Nanobody variants against a bacterial DUF3108 domain-containing protein

Target, a bacterial DUF3108 domain-containing protein: MVEIDEPVGVVATFYQGRIRPLKFRWGDRVIPVKSVTYQWIRQDGFKRLYFFSVTDGKTLYNLSYDGDTLTWRLEAVETERG

Starting nanobody (both chains are numbered sequentially): QVQLVESGGGLVQAGGSLRLSCAASGSIISDYSAGWYRQAPGKQRELVAAILRAGRTKYADSVKGRFTISRDNAKNTVYLQMNSLKPGDTAVYYCNLQRITDDDFLDYWGQGTQVTVSS

Backbone model:
């Protein structure tokens, strides 16, 4: 995984206690979320972040959601070439 | 129905090694992503390592280079090899399986195994 650490726009649903990212914009690209492969929560001091490993069918991406600021970040991307 | 049983914990001196096992029943682990978490007294449970269905691994910075997550699909078991153990690694370690689909969020946990690292 290559660290990116950039803010991104995400279309997501919030339904019955689940957060489900559906697609995200990274630069000029809109990347569909084909599936969420893993989720976890990290407590960083008083800040709680929600993490999602997602795939568009080709590449793995790590997204984070900050429930306090209602913002998303692209944390990392799996590279096909090392 | 789905049960996860951790084993391999115990008391070990700093610098030592332990291998944790998470035996699954009622499910086939190759259908899931797996994770190891730990929780020390008075602290939040934290992700230590994960292995995704496709085999991609993730590690917390504090254990990177010392811990290795793996799985053996034939034995239906997830492992955590812990080397160069430090007193700060003392915690209850939990195994987790996840499968997330459009229709389901399956999130299974074991009961934990204690790891104690003495100085």
């Amino acid at each position: 995984m290559v660290e990116i650490d950039e803010p991104v726009g995400v279309v997501a649903t919030f339904y019955q206690g689940r957060i489900r990212p559906l697609k995200f914009r990274w630069g000029d690209r809109v990347i569909p979320v084909k599936s969420v492969t893993y989720q976890w929560i990290r407590q960083d001091g008083f800040k709680r972040l929600y993490f999602f490993s997602v795939t568009d069918g080709k590449t793995l991406y790590n997204l984070s959601y900050d429930g306090d600021t209602l913002t998303w970040r692209l944390e990392a991307v799996e590279t096909e070439r090392g | 129905q789905v049960q996860l049983v951790e084993s391999g914990g115990g008391l070990v001196q700093a610098g030592g090694s332990l291998r944790l096992s998470c035996a699954a029943s009622g499910s086939i682990i190759s259908d899931y992503s797996a994770g190891w978490y730990r929780q020390a007294p008075g602290k939040q449970r934290e992700l230590v390592a994960a292995i995704l269905r496709a085999g991609r691994t993730k590690y917390a910075d504090s254990v990177k280079g010392r811990f290795t997550i793996s799985r053996d699909n034939a034995k239906n078991t997830v492992y955590l090899q812990m080397n160069s153990l430090k007193p700060g690694d003392t915690a209850v370690y939990y195994c987790n399986l996840q499968r997330i689909t459009d229709d389901d969020f399956l999130d299974y946990w074991g009961q934990g195994t204690q790891v104690t690292v003495s100085s």

All structures and binding outcomes here come from computed models of the interface, not from measurements.

1. How does S33D+R56F affect the binder? S33 lies in its CDR1 loop and R56 in CDR2, but the starting design cannot be placed reliably on the target, so their contacts are unknown. Prediction: it probably underperforms the start. The variant's placement is also uncertain, so contacts offer no explanation.

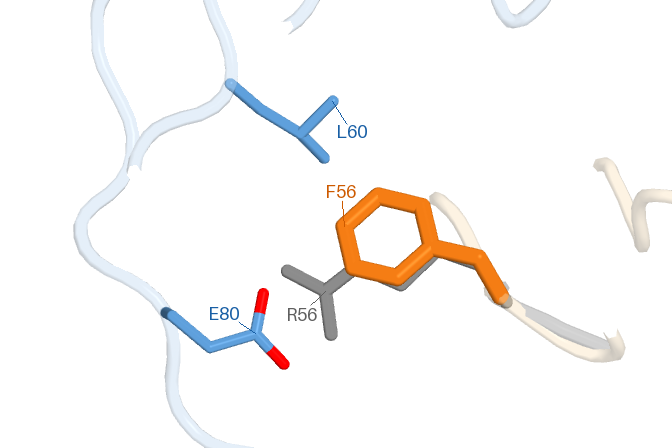
R56F near target L60 and E80, with the old side chain gray, the new one orange and target residues blue. Here and below, any dashes link polar atoms that lie close in one sampled model; a bond that most other predictions lack is treated as absent in the text.

2. If we swap in G35N+R56Y+N96S, one change in each CDR, does the binder hold the target any differently? Prediction: yes, it holds less well than the start. No dependable binding position emerges, and the changes cannot be judged separately.

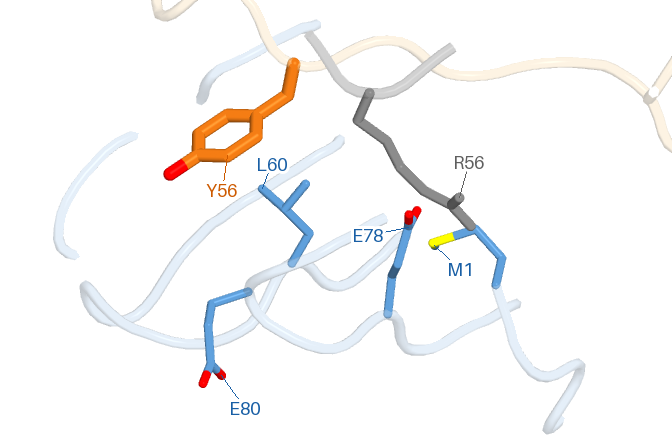
R56Y with target M1, L60, E78 and E80.

3. Does L52Q+Q98T+I100L, which makes a CDR2 position polar and alters two in CDR3, increase binding, decrease it or leave it unchanged? Prediction: decreased. The interface remains too uncertain to say why.

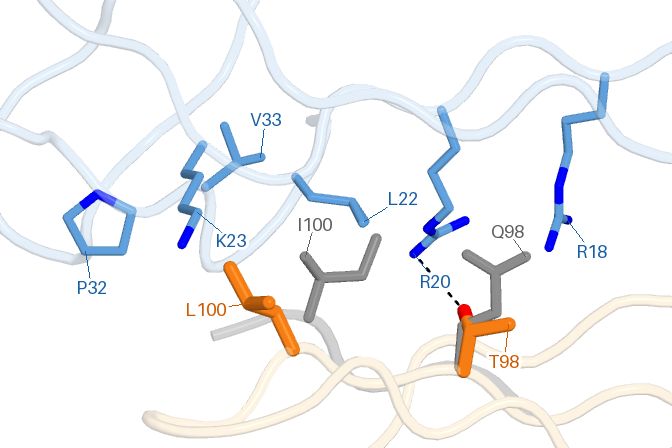
I100L and Q98T with target R18, R20, L22 and K23.

4. How does A34V+R56L+I100S, again touching all three CDRs, compare with the start? Prediction: it probably does worse. Greasier side chains at 34 and 56, with a small polar one at 100, yield no trustworthy contacts.

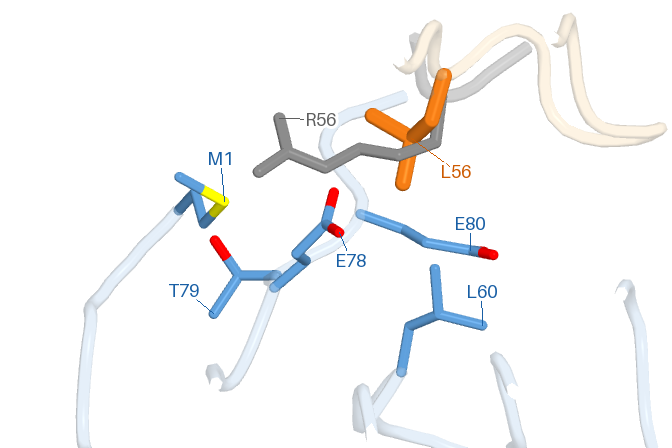
R56L with target M1, L60, E78 and E80.

5. Does S33P+T101S+D102E, a proline in CDR1 with two conservative CDR3 changes, alter the binder's grip? Prediction: yes, it loosens. Proline restricts the backbone, but without a settled complex the cause stays open.

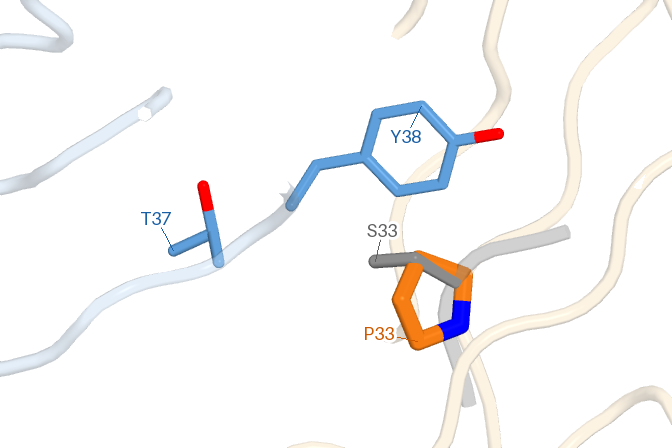
S33P with target T37 and Y38.

6. Is binding higher, lower or unchanged with L52S+D102Q, which shrinks a CDR2 side chain and removes a CDR3 charge? Prediction: lower. The model again leaves the binder's position unresolved.

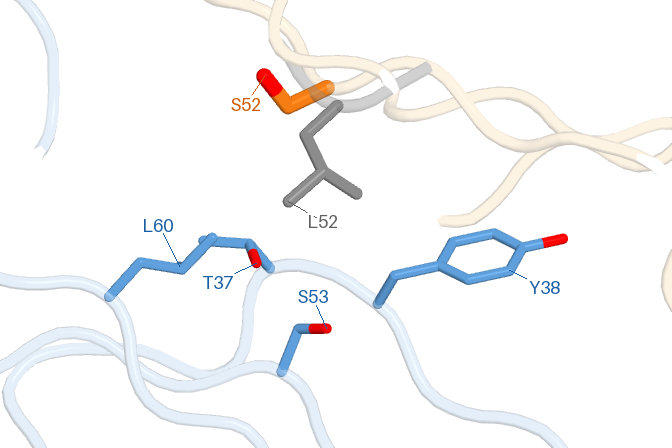
L52S with target T37, Y38, S53 and L60.

7. How does the binder fare with A50G+D102N, which removes a methyl group in CDR2 and neutralizes the same aspartate? Prediction: it probably falls short of the start, still the best design so far. There are no reliable contacts to interpret.

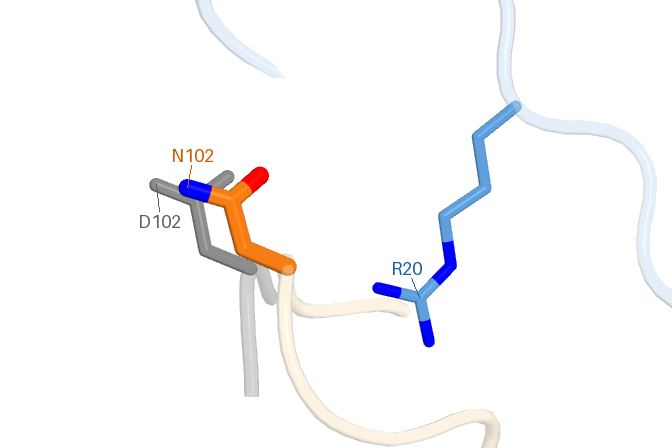
D102N with target R20.

8. If R53T+R56F replaces two CDR2 arginines, does the binder hold on differently? Prediction: yes, it holds better, and this becomes the best design so far. A credible complex appears, with binder F56 against target L60, E78, E80 and R81, while T53 makes no lasting contact. The ring plausibly covers the leucine and the carbon stretches of the charged side chains, and shedding positive charge near target R81 may help. Neither change is isolated, and R56F did not help when paired with S33D.

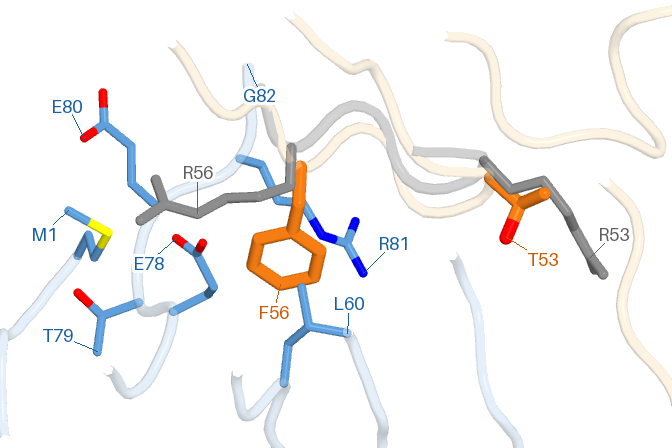
R56F and R53T with target L60, E78, E80 and R81.

9. Does L52V+F56W+I100S raise, lower or preserve binding? Binder L52 rests on target Y38 and L60, F56 on the patch just described, and I100 on V36, Y38 and Q39. Prediction: about unchanged, so the variant is not kept. V52 touches target T37, W56 retains L60, E78 and R81, and S100 keeps V36 while hydrogen-bonding to R18. The new bond may offset lost packing.

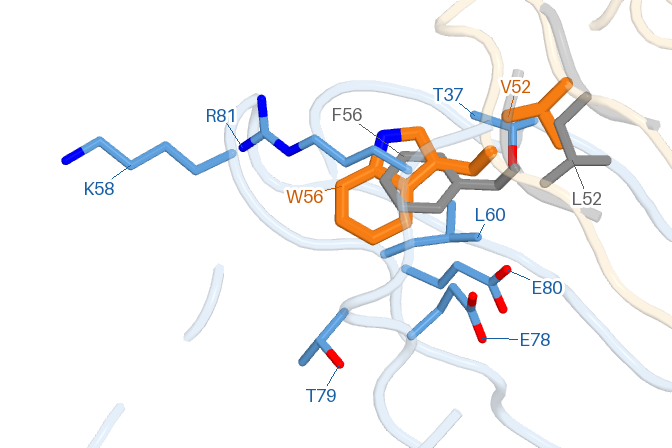
F56W and L52V with target T37, L60, E78 and R81.

10. How does S33L+A50P+D103F compare with the best design so far? Binder S33 hydrogen-bonds to the target's T37 backbone, S33 and A50 both contact Y38, and D103 grazes R18. Prediction: it probably does far worse. The binder can no longer be placed reliably. Leucine cannot make serine's side-chain bond and proline may distort the strand entering CDR2, though any of the three could be responsible.

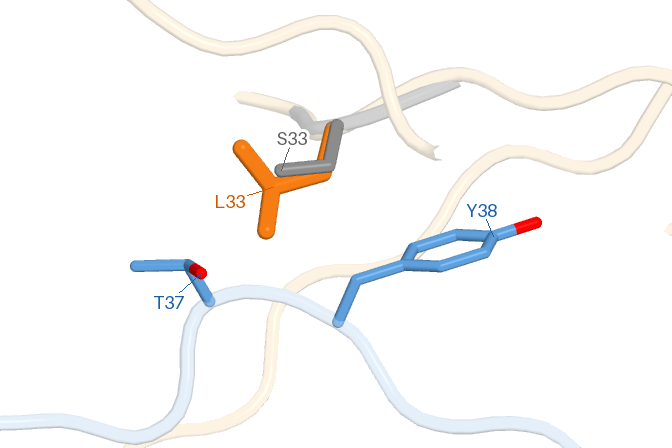
S33L with target T37 and Y38.

11. Does swapping in T57Y+I100R alter the hold? Binder T57 only brushes target E78 and G82, while I100 lies against V36, Y38 and Q39. Prediction: yes, it weakens greatly, and the placement becomes uncertain. Arginine at 100 may be crowded or repelled by target R18, where the small, neutral serine was tolerated. The bulky Y57 could also contribute.

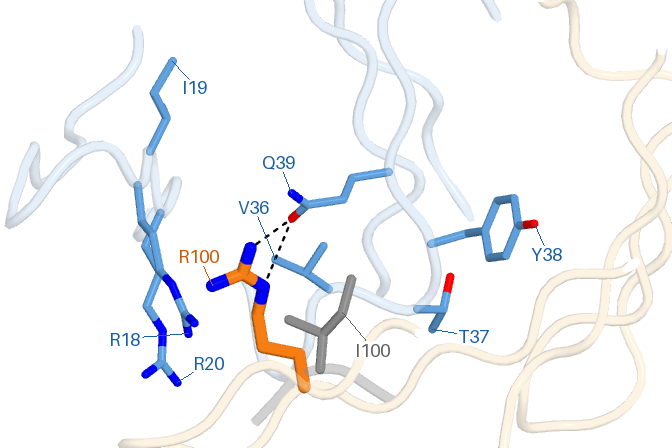
I100R with target R18, V36, Y38 and Q39.

12. Is binding increased, decreased or unchanged by D104H, at a CDR3 residue that just reaches target R18? Prediction: essentially unchanged, and the change is not kept. Histidine makes the same marginal contact, suggesting that the negative charge here contributes little.

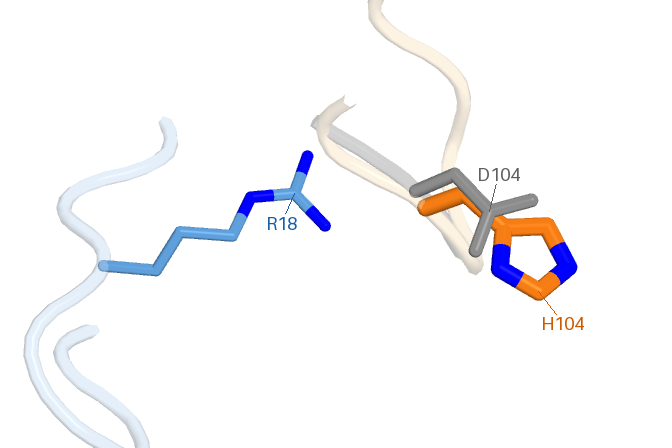
D104H with target R18.

13. How does S33P alone affect the binder, given that serine bonds to the target's T37 backbone and touches Y38? Prediction: it probably underperforms the best design so far. The modelled complex becomes unreliable. Proline removes the hydroxyl and constrains the backbone, and either could unseat CDR1 from this target strand.

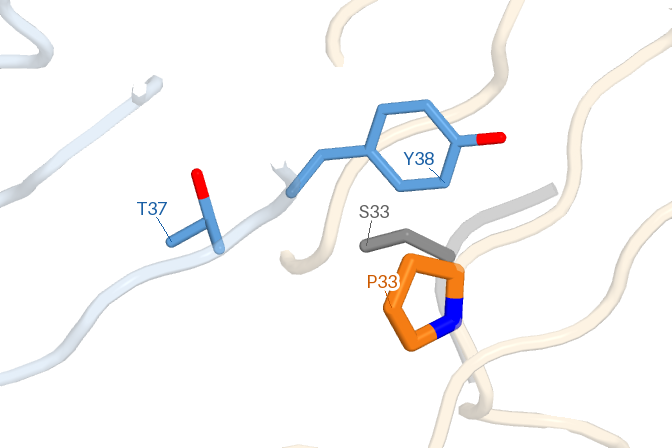
S33P with target T37 and Y38.

14. With G35N+I100V, does the binder grip differently? Its G35 lightly touches target Y38, and I100 contacts V36, Y38 and Q39. Prediction: yes, far more weakly, with no dependable placement. Since position 100 accepted serine in variant 9, asparagine crowding Y38 is the likelier cause, though it is not tested alone.

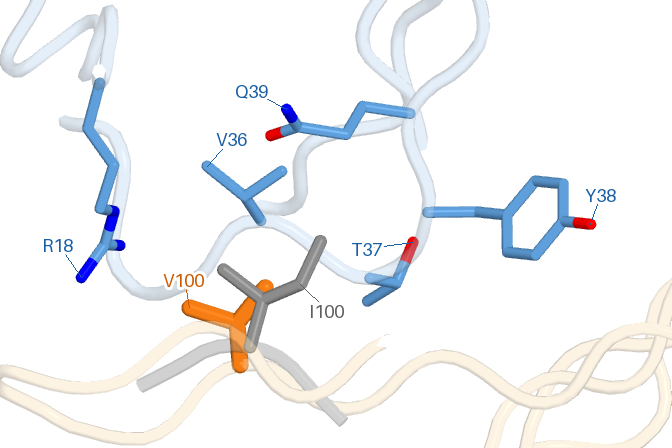
I100V with target V36, Y38 and Q39.

15. Does binding rise, fall or stay level with G55M+F56N? Binder G55 shares a backbone hydrogen bond with target G82, and F56 covers L60, E78, E80 and R81. Prediction: it stays about level, so the variant is not kept. M55 has no persistent contact, but N56 touches target L60 and E78 and hydrogen-bonds to the latter. Binder L52 gains a backbone bond to target T37 and contact with S53, while binder L47 leaves Y38. Polar bonds apparently can compensate for the missing ring.

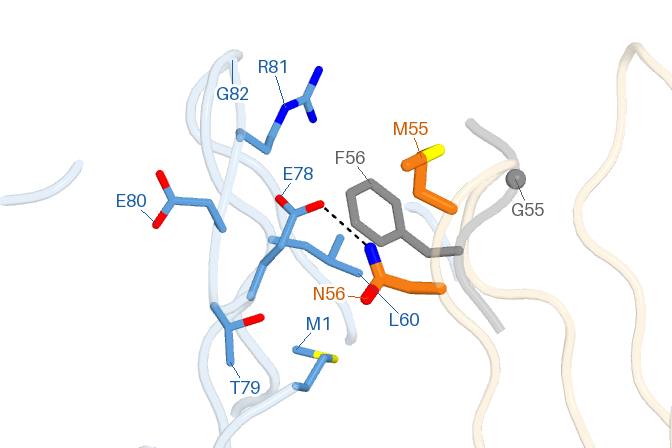
F56N and G55M with target L60, E78, R81 and G82.

16. How does S33N+A54L+D107E measure up? Binder S33 meets target T37 and Y38, the A54 backbone bonds to target R81, and D107 has no regular partner. Prediction: it probably trails the best design so far. The binder's position is again uncertain. Asparagine may fit serine's site poorly, consistent with every other variant altering S33, but the other changes could matter too.

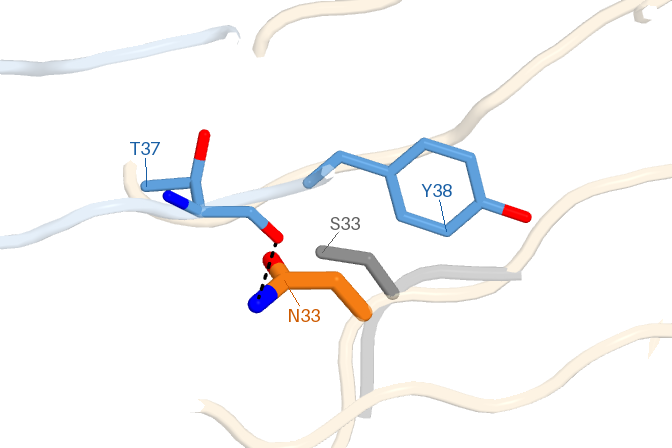
S33N with target T37 and Y38.

17. If we introduce I28S+G35A+D104H, does the hold differ? Binder I28 has no consistent target contact, G35 skims target Y38, and D104 skims R18. Prediction: yes, it strengthens, and all three changes enter the best design so far. A35 now sits against target Y38, although binder L47 and A50 lose touch with that ring. S28 still has no partner and H104 remains marginal. As D104H alone made little difference, the likeliest explanation is alanine's methyl filling a gap too tight for asparagine, but I28S may contribute.

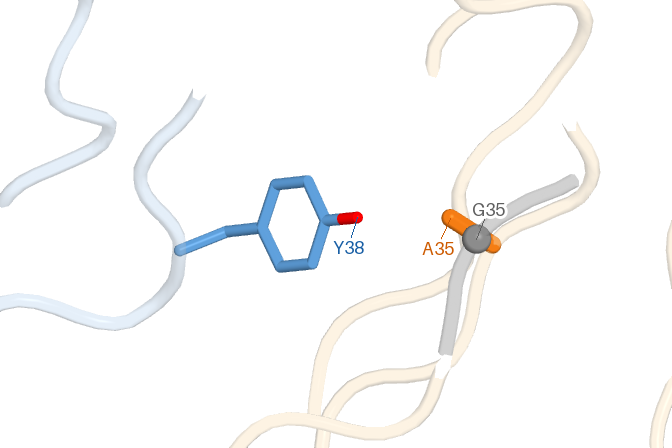
G35A with target Y38.

18. Does K58M, at a CDR2 lysine lying against target W40, increase binding, decrease it or leave it unchanged? Prediction: greatly increased, and the change is kept. M58 retains W40 and adds target M1, while binder F105 loses contact with R18. Methionine offers similar reach without the charge, which likely suits these two nonpolar neighbors.

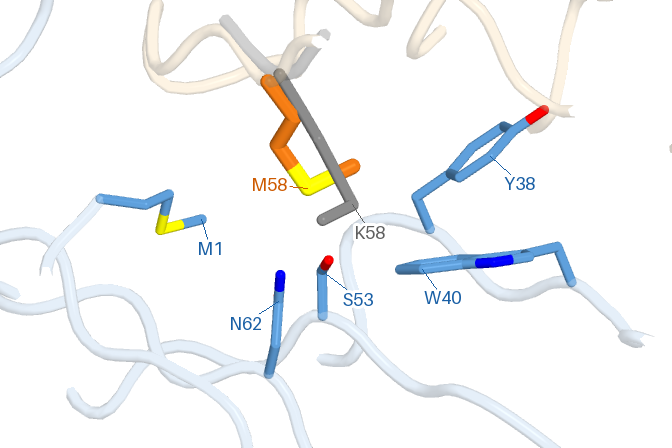
K58M with target M1, Y38, W40, S53 and N62.

The best design overall carries I28S+G35A+R53T+R56F+K58M+D104H. It is predicted to bind far better than the start, with moderate confidence in the interface.

Final sequence: QVQLVESGGGLVQAGGSLRLSCAASGSSISDYSAAWYRQAPGKQRELVAAILTAGFTMYADSVKGRFTISRDNAKNTVYLQMNSLKPGDTAVYYCNLQRITDDHFLDYWGQGTQVTVSS

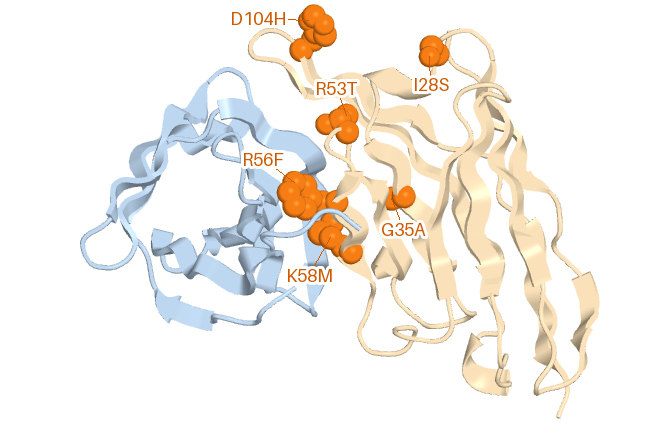
The final complex, with the target pale blue, the binder pale orange and side chains differing from the start as orange spheres.

The predictions favor a binder that surrounds target Y38. Binder S33, A35, L52, Q98 and I100 lie against it, while binder Y37 and N96 hydrogen-bond to it. They favor serine at 33, for its bond to the target's T37 backbone, and a small side chain such as alanine at 35.

Beside this center, the clearest preference is for uncharged, flexible methionine over lysine at binder 58, facing target M1 and W40. Binder 56 covers target L60 and E78 with phenylalanine, although tryptophan and asparagine are tolerated in combination with other changes. In CDR3, D102 forms a salt bridge with target R20, and the backbones of T101 and D102 bond to R18, though their worth is never tested separately.

The predictions argue against proline at 33 and, less directly, against other replacements for that serine, asparagine at 35, proline at 50, tyrosine at 57, arginine at 100 and retaining both arginines at 53 and 56.